User: The target is a zinc-finger protein from Actinomycetes, possibly just one domain of it, and the binder is a nanobody.
Target sequence: MTEPTSLTPDAIERLTADTEPWLSCDDCFEQVDAAVEGLLGSSAPLAEPLRVHLNGCGACLEEARSLAALIADEQELTPTDAVARLDGELAR
Starting design: QLQLVESGGGLVQAGGSMRLSCAASGTISNYYMGWHRQAPGKQRELVAKIFFDRTSYDDSVKGRFTISRDNTKNTVYLQMNSLKVEDTAVYYCAAASFSYYENLYWGQGTQVTVSS
How does the design sit on the target?

Model: All structures and outcomes here are computed rather than measured, so real binding may differ. Numbering runs sequentially along each chain, without an antibody scheme.

The nanobody covers a helical surface where acidic residues flank a hydrophobic patch. Its Tyr32 in CDR1 lies against target Glu63, Ser66, Leu67 and Leu70 and hydrogen-bonds to Asp33. In CDR2, Lys49 forms a salt bridge with that aspartate, Ser56 hydrogen-bonds to it, Phe51 meets target Glu63, and Arg54 holds target Phe29. In CDR3, Ala96 and Leu104 touch target Leu70, while the Phe98 backbone bonds to target Ser66. Framework residues His36, Arg44, Leu46 and Trp106 cover target Leu70, Ile71 and Asp73.

User: Were the binder to carry Y32R and R54Y, how would it fare?

Model: Likely far worse than the starting design. The mutations replace a ring lying on the target's leucines and an arginine bonded to its Phe29 backbone. The variant has no reliable placement, and either change could be responsible.

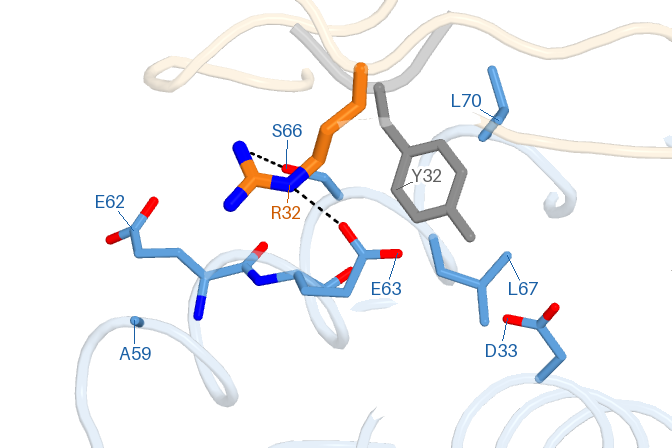
Y32R near target Asp33, Leu67 and Leu70, with the old side chain gray, the new one orange and target residues blue. These views use one predicted model apiece and draw its polar contacts as dashes; some don't hold up in repeat predictions, and the text doesn't count them.

User: How do S56H and A96Q alter recognition of the target?

Model: Predicted recognition worsens greatly. Binder Ser56 bonds to target Asp33, and Ala96 sits against target Ser66 and Leu70. Both replacements are bulkier, so crowding is plausible, though their contacts are uncertain.

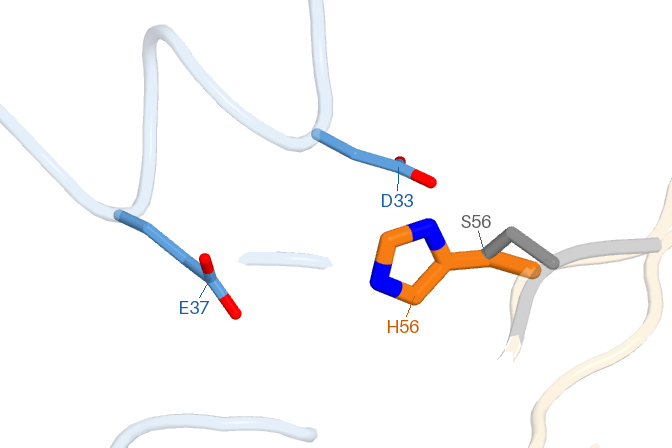
S56H near target Asp33 and Glu37, overlaid on the earlier design's pose.

User: Do R54L and A96L improve binding, or are they a liability?

Model: They are predicted to be a major liability. Leucine cannot reproduce the arginine's side-chain hydrogen bonding, and it needs more room than alanine. No dependable complex emerges to show which matters more.

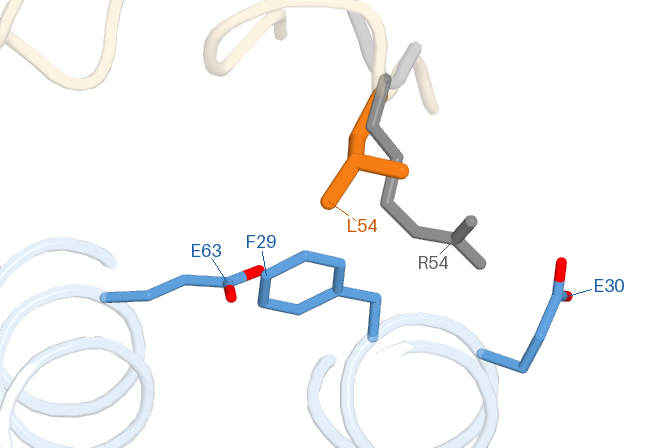
R54L near target Phe29, Glu30 and Glu63, overlaid on the earlier pose.

User: Is the A96M variant going to bind worse?

Model: Yes, far worse in the prediction, and this mutation acts alone. Methionine's contacts are unresolved, but the alanine's closeness to target Ser66 and Leu70 suggests a space too shallow for a long side chain, even a hydrophobic one.

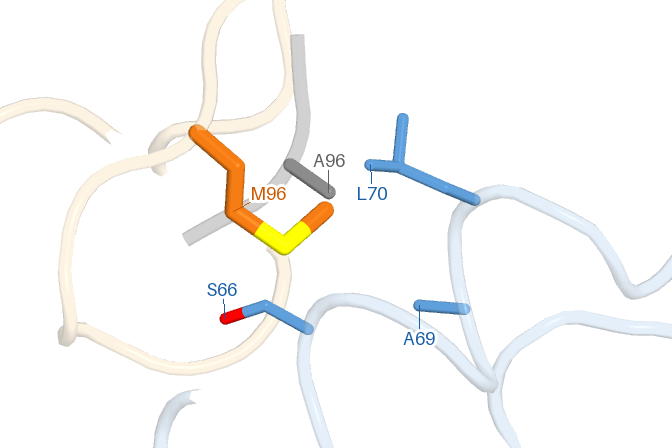
A96M beside target Ser66, Ala69 and Leu70.

User: How would a binder carrying F51D and F98D fare?

Model: Likely far worse, with no trustworthy placement. Binder Phe51 rests against target Glu63, and Phe98 bonds to Ser66 through its backbone. Trading both rings for negative charges probably invites repulsion from this acidic surface.

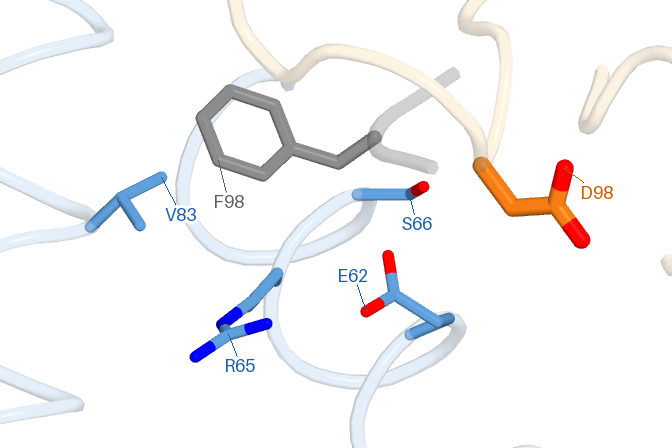
F98D with target Glu62, Arg65, Ser66 and Val83.

User: What do K49R and R54N do to recognition?

Model: It is expected to worsen sharply. Binder Lys49 pairs with target Asp33 while lying along Leu67 and Leu70, where arginine's broader tip may fit poorly. Asparagine also removes charge and reach near target Phe29. Neither new residue can be placed reliably.

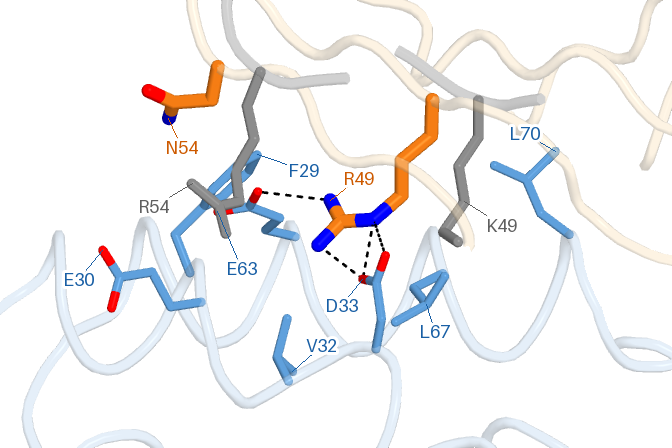
K49R and R54N with target Phe29, Asp33, Leu67 and Leu70.

User: Are Y32A and A96Y an improvement or a liability?

Model: A predicted liability. Both original residues touch target Ser66 and Leu70, but moving the ring between them leaves the binding geometry uncertain. A tyrosine at binder position 96 apparently cannot stand in for the one that reaches target Asp33.

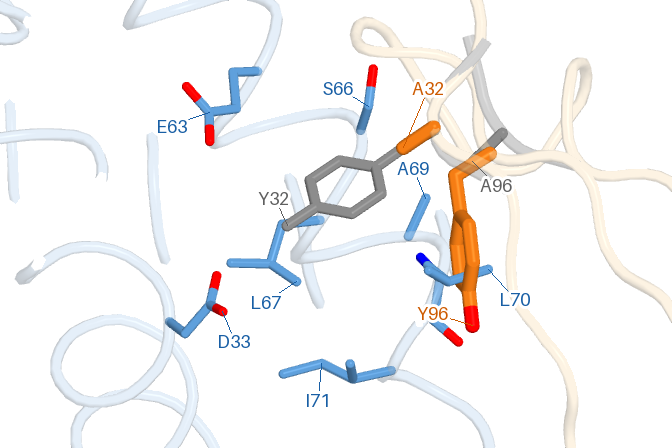
Y32A and A96Y near target Asp33, Ser66 and Leu70, overlaid on the earlier pose.

User: Will the variant with A96N and L104R bind worse?

Model: Yes, it is modelled as worse. Both original side chains touch target Leu70, and the leucine also meets Pro79. Polar or charged replacements may suit that greasy surface less, though their contacts remain unknown.

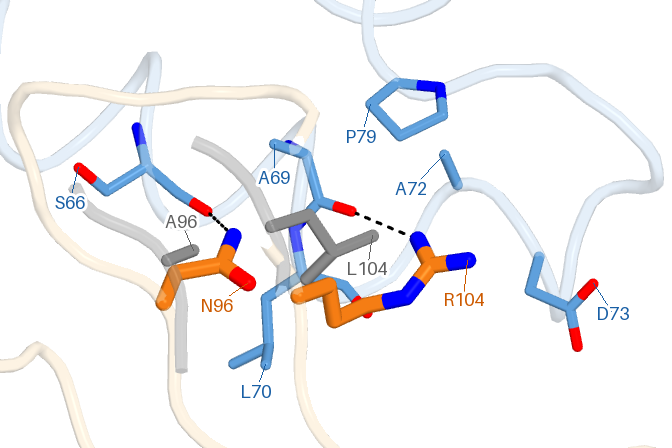
L104R and A96N with target Ser66, Leu70, Asp73 and Pro79.

User: With K49N and F98T, how would the binder compare?

Model: Likely far worse. Asparagine cannot keep the salt bridge to target Asp33. Threonine could in principle retain the backbone bond to target Ser66, but the complex is too uncertain to tell.

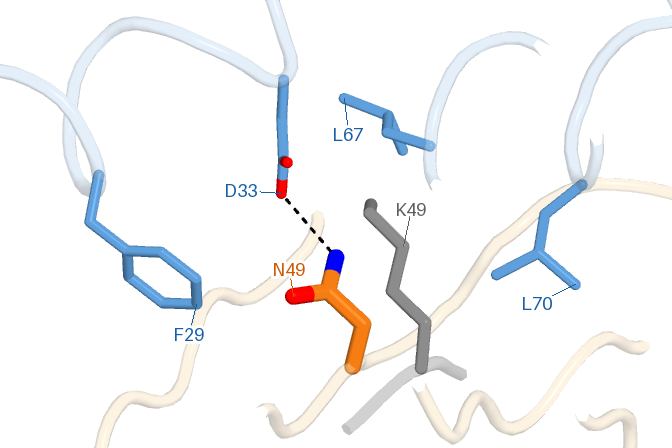
K49N with target Phe29, Asp33, Leu67 and Leu70.

User: How does K49N affect recognition when paired with A96L?

Model: Predicted recognition falls steeply, leaving no settled arrangement. The binder gives up a charge facing target Asp33 and adds bulk beside target Leu70, and either might be enough.

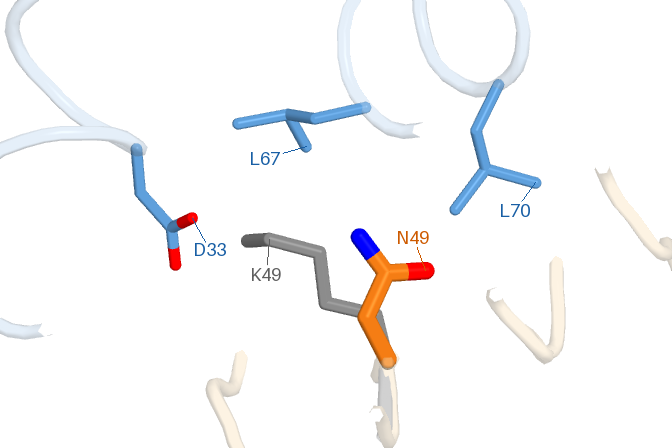
K49N near target Asp33, Leu67 and Leu70, overlaid on the earlier pose.

User: Does R54F help binding or hinder it?

Model: It is predicted to hinder it. A ring might seem a natural partner for target Phe29, but no convincing complex appears. Losing arginine's charge and its hydrogen bond to that residue's backbone probably outweighs any aromatic contact.

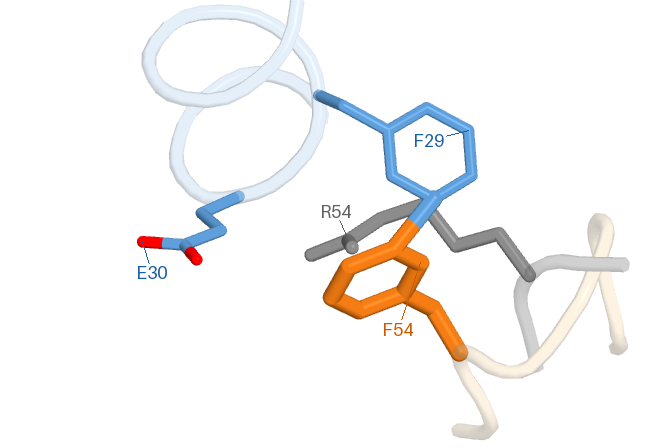
R54F beside target Phe29 and Glu30.

User: Is Y32R alone going to bind worse?

Model: Yes, its expected binding is far worse. Arginine could in theory pair with target Asp33 or Glu63, yet it finds no clear position. This suggests that the tyrosine's fit over target Leu67 and Leu70 matters more than added charge.

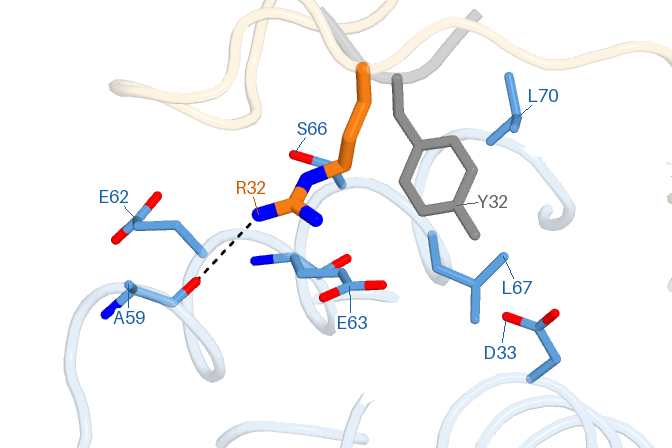
Y32R with target Asp33, Glu63, Leu67 and Leu70.

User: How would the binder fare with R54L and E102Y?

Model: Likely far worse. Binder Glu102 only grazes target Thr80, whereas Arg54 bonds to target Phe29. Given R54F, losing the arginine is the likelier cause, but the mutations are not separated and the new contacts are unclear.

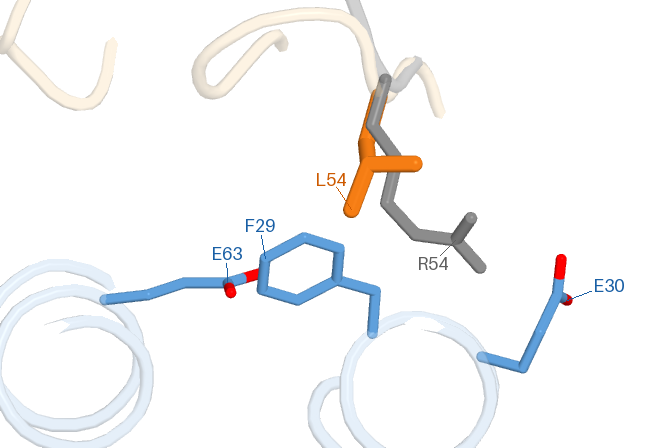
R54L beside target Phe29, Glu30 and Glu63, superimposed on the earlier pose.

User: How do A96Y and S99N change recognition?

Model: Computed recognition worsens greatly, with no credible placement. Binder Ser99 merely brushes target Glu62, so suspicion falls on the large ring replacing alanine beside target Ser66 and Leu70, in keeping with A96M.

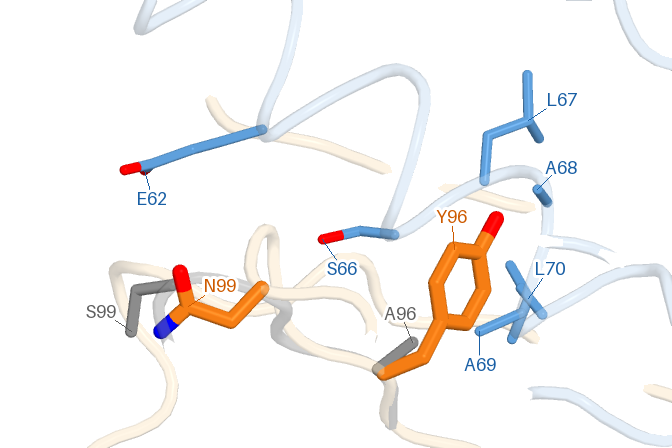
A96Y and S99N near target Glu62, Ser66 and Leu70, overlaid on the earlier pose.

User: Do N103G and L104V improve binding, or are they a liability?

Model: They improve predicted binding, and both enter the working design. Binder Leu104 touches target Leu70 and Pro79, while valine touches Ala69 and Pro79. Position 103 has no lasting contact before or after. Glycine may relax the loop, or the shorter valine may fit better, but neither can take sole credit.

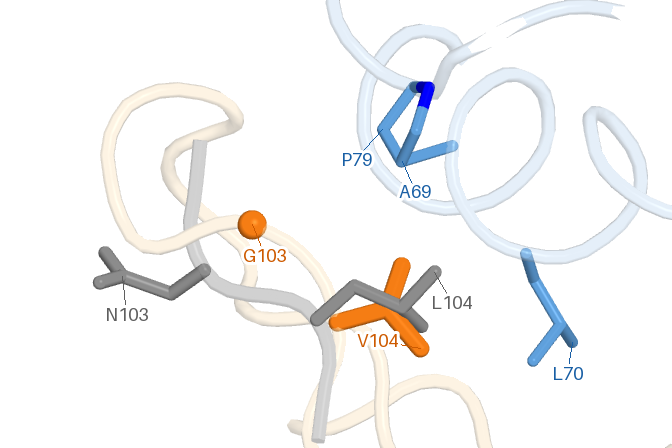
L104V and N103G with target Ala69, Leu70 and Pro79.

User: Is the R54K variant going to bind worse than this working design?

Model: No, it is predicted to bind better, so R54K is kept. In the working design, binder Arg54 touches target Phe29, bonds to its backbone and forms a salt bridge with Glu63. Lysine preserves all that and adds a salt bridge to target Asp33, perhaps because its compact tip fits between the acids. Target Asp33 also regains a hydrogen bond from binder Tyr32 and loses the one from Ser56.

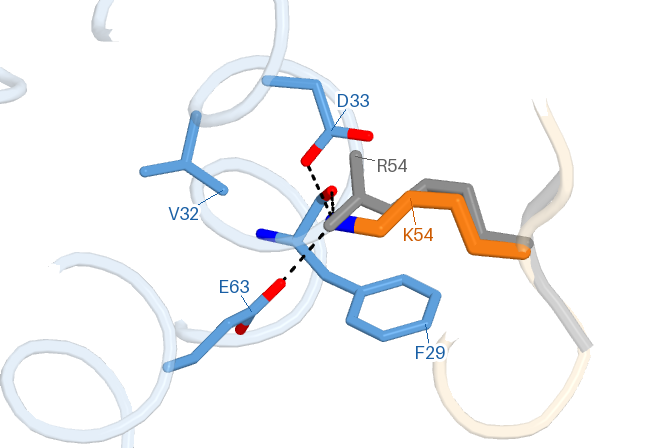
R54K with target Phe29, Val32, Asp33 and Glu63.

User: Were D53E and E102H added, how would the binder fare?

Model: Likely better, and both are carried forward. Binder Asp53 only skims target Phe29, whereas the longer glutamate rests against it. Neither residue at 102 makes steady contact, though removing a negative charge may suit an acidic target. Binder Lys49 also loses its close packing with target Asp33 while keeping the salt bridge. Which mutation brings the gain is unresolved.

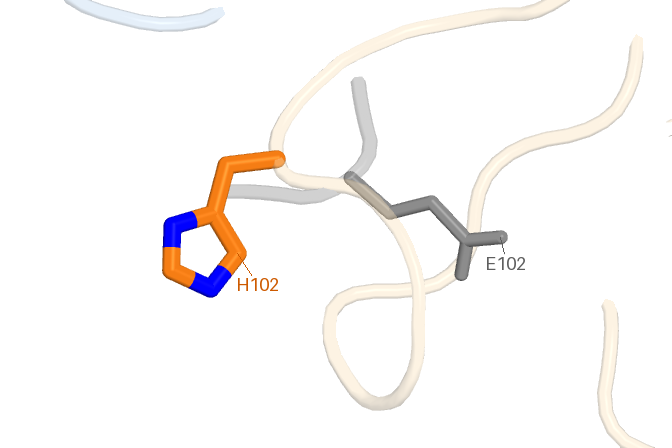
E102H, with no target residue close enough to be drawn.

User: How do K54N and G103A alter recognition?

Model: Predicted recognition worsens greatly, so the working design stands. Binder Asn54 still touches target Phe29 but loses the backbone hydrogen bond and the salt bridges to Asp33 and Glu63. Ala103 lacks the glycine's faint contact with target Ala69 and Pro79. Binder Phe51 also leaves target Phe29, while Ser56 recovers its bond to Asp33. The lost lysine interactions seem the likeliest cause, although alanine may contribute.

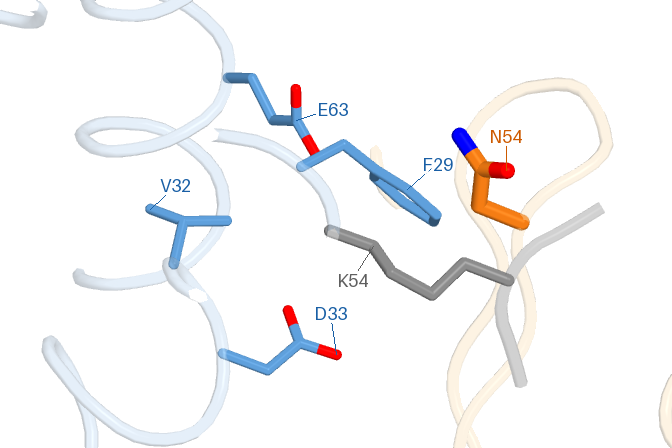
K54N with target Phe29, Val32, Asp33 and Glu63.

User: Which design is best overall?

Model: The one carrying D53E, R54K, E102H, N103G and L104V. It is predicted to bind far better than the start, with a confidently modelled interface.
Final design: QLQLVESGGGLVQAGGSMRLSCAASGTISNYYMGWHRQAPGKQRELVAKIFFEKTSYDDSVKGRFTISRDNTKNTVYLQMNSLKVEDTAVYYCAAASFSYYHGVYWGQGTQVTVSS

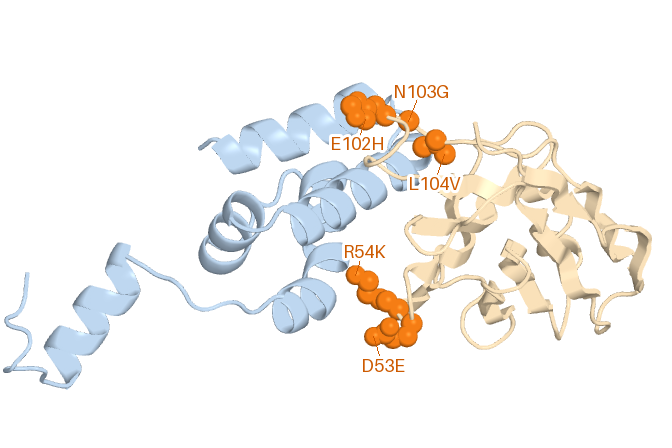
The final complex, with the target pale blue, the binder pale orange and side chains that differ from the start as orange spheres.

User: What does this target want from a binder?

Model: The predictions favor a close fit over target Leu67 and Leu70, with well-placed positive charges around it. On the binder, that means Tyr32 covering the leucines and bonding to target Asp33, His36 bonding to the Leu70 backbone, and a small alanine at 96. Lysines are favored at 49, pairing with target Asp33 and Glu37, and at 54, linking target Asp33, Glu63 and the Phe29 backbone.

Around this core, binder Phe51 and Glu53 meet target Phe29, Phe98 lies against target Arg65 and Val83, and Arg44 and Trp106 hold target Asp73. Binder Gly103 and Val104 are favored as a pair, putting a compact hydrophobic group against target Ala69 and Pro79.

The predictions argue most directly against added bulk at binder position 96, arginine at 32 and an uncharged residue at 54. Paired mutations also caution, less decisively, against replacing Lys49, placing acids at 51 and 98, or putting a charge at 104.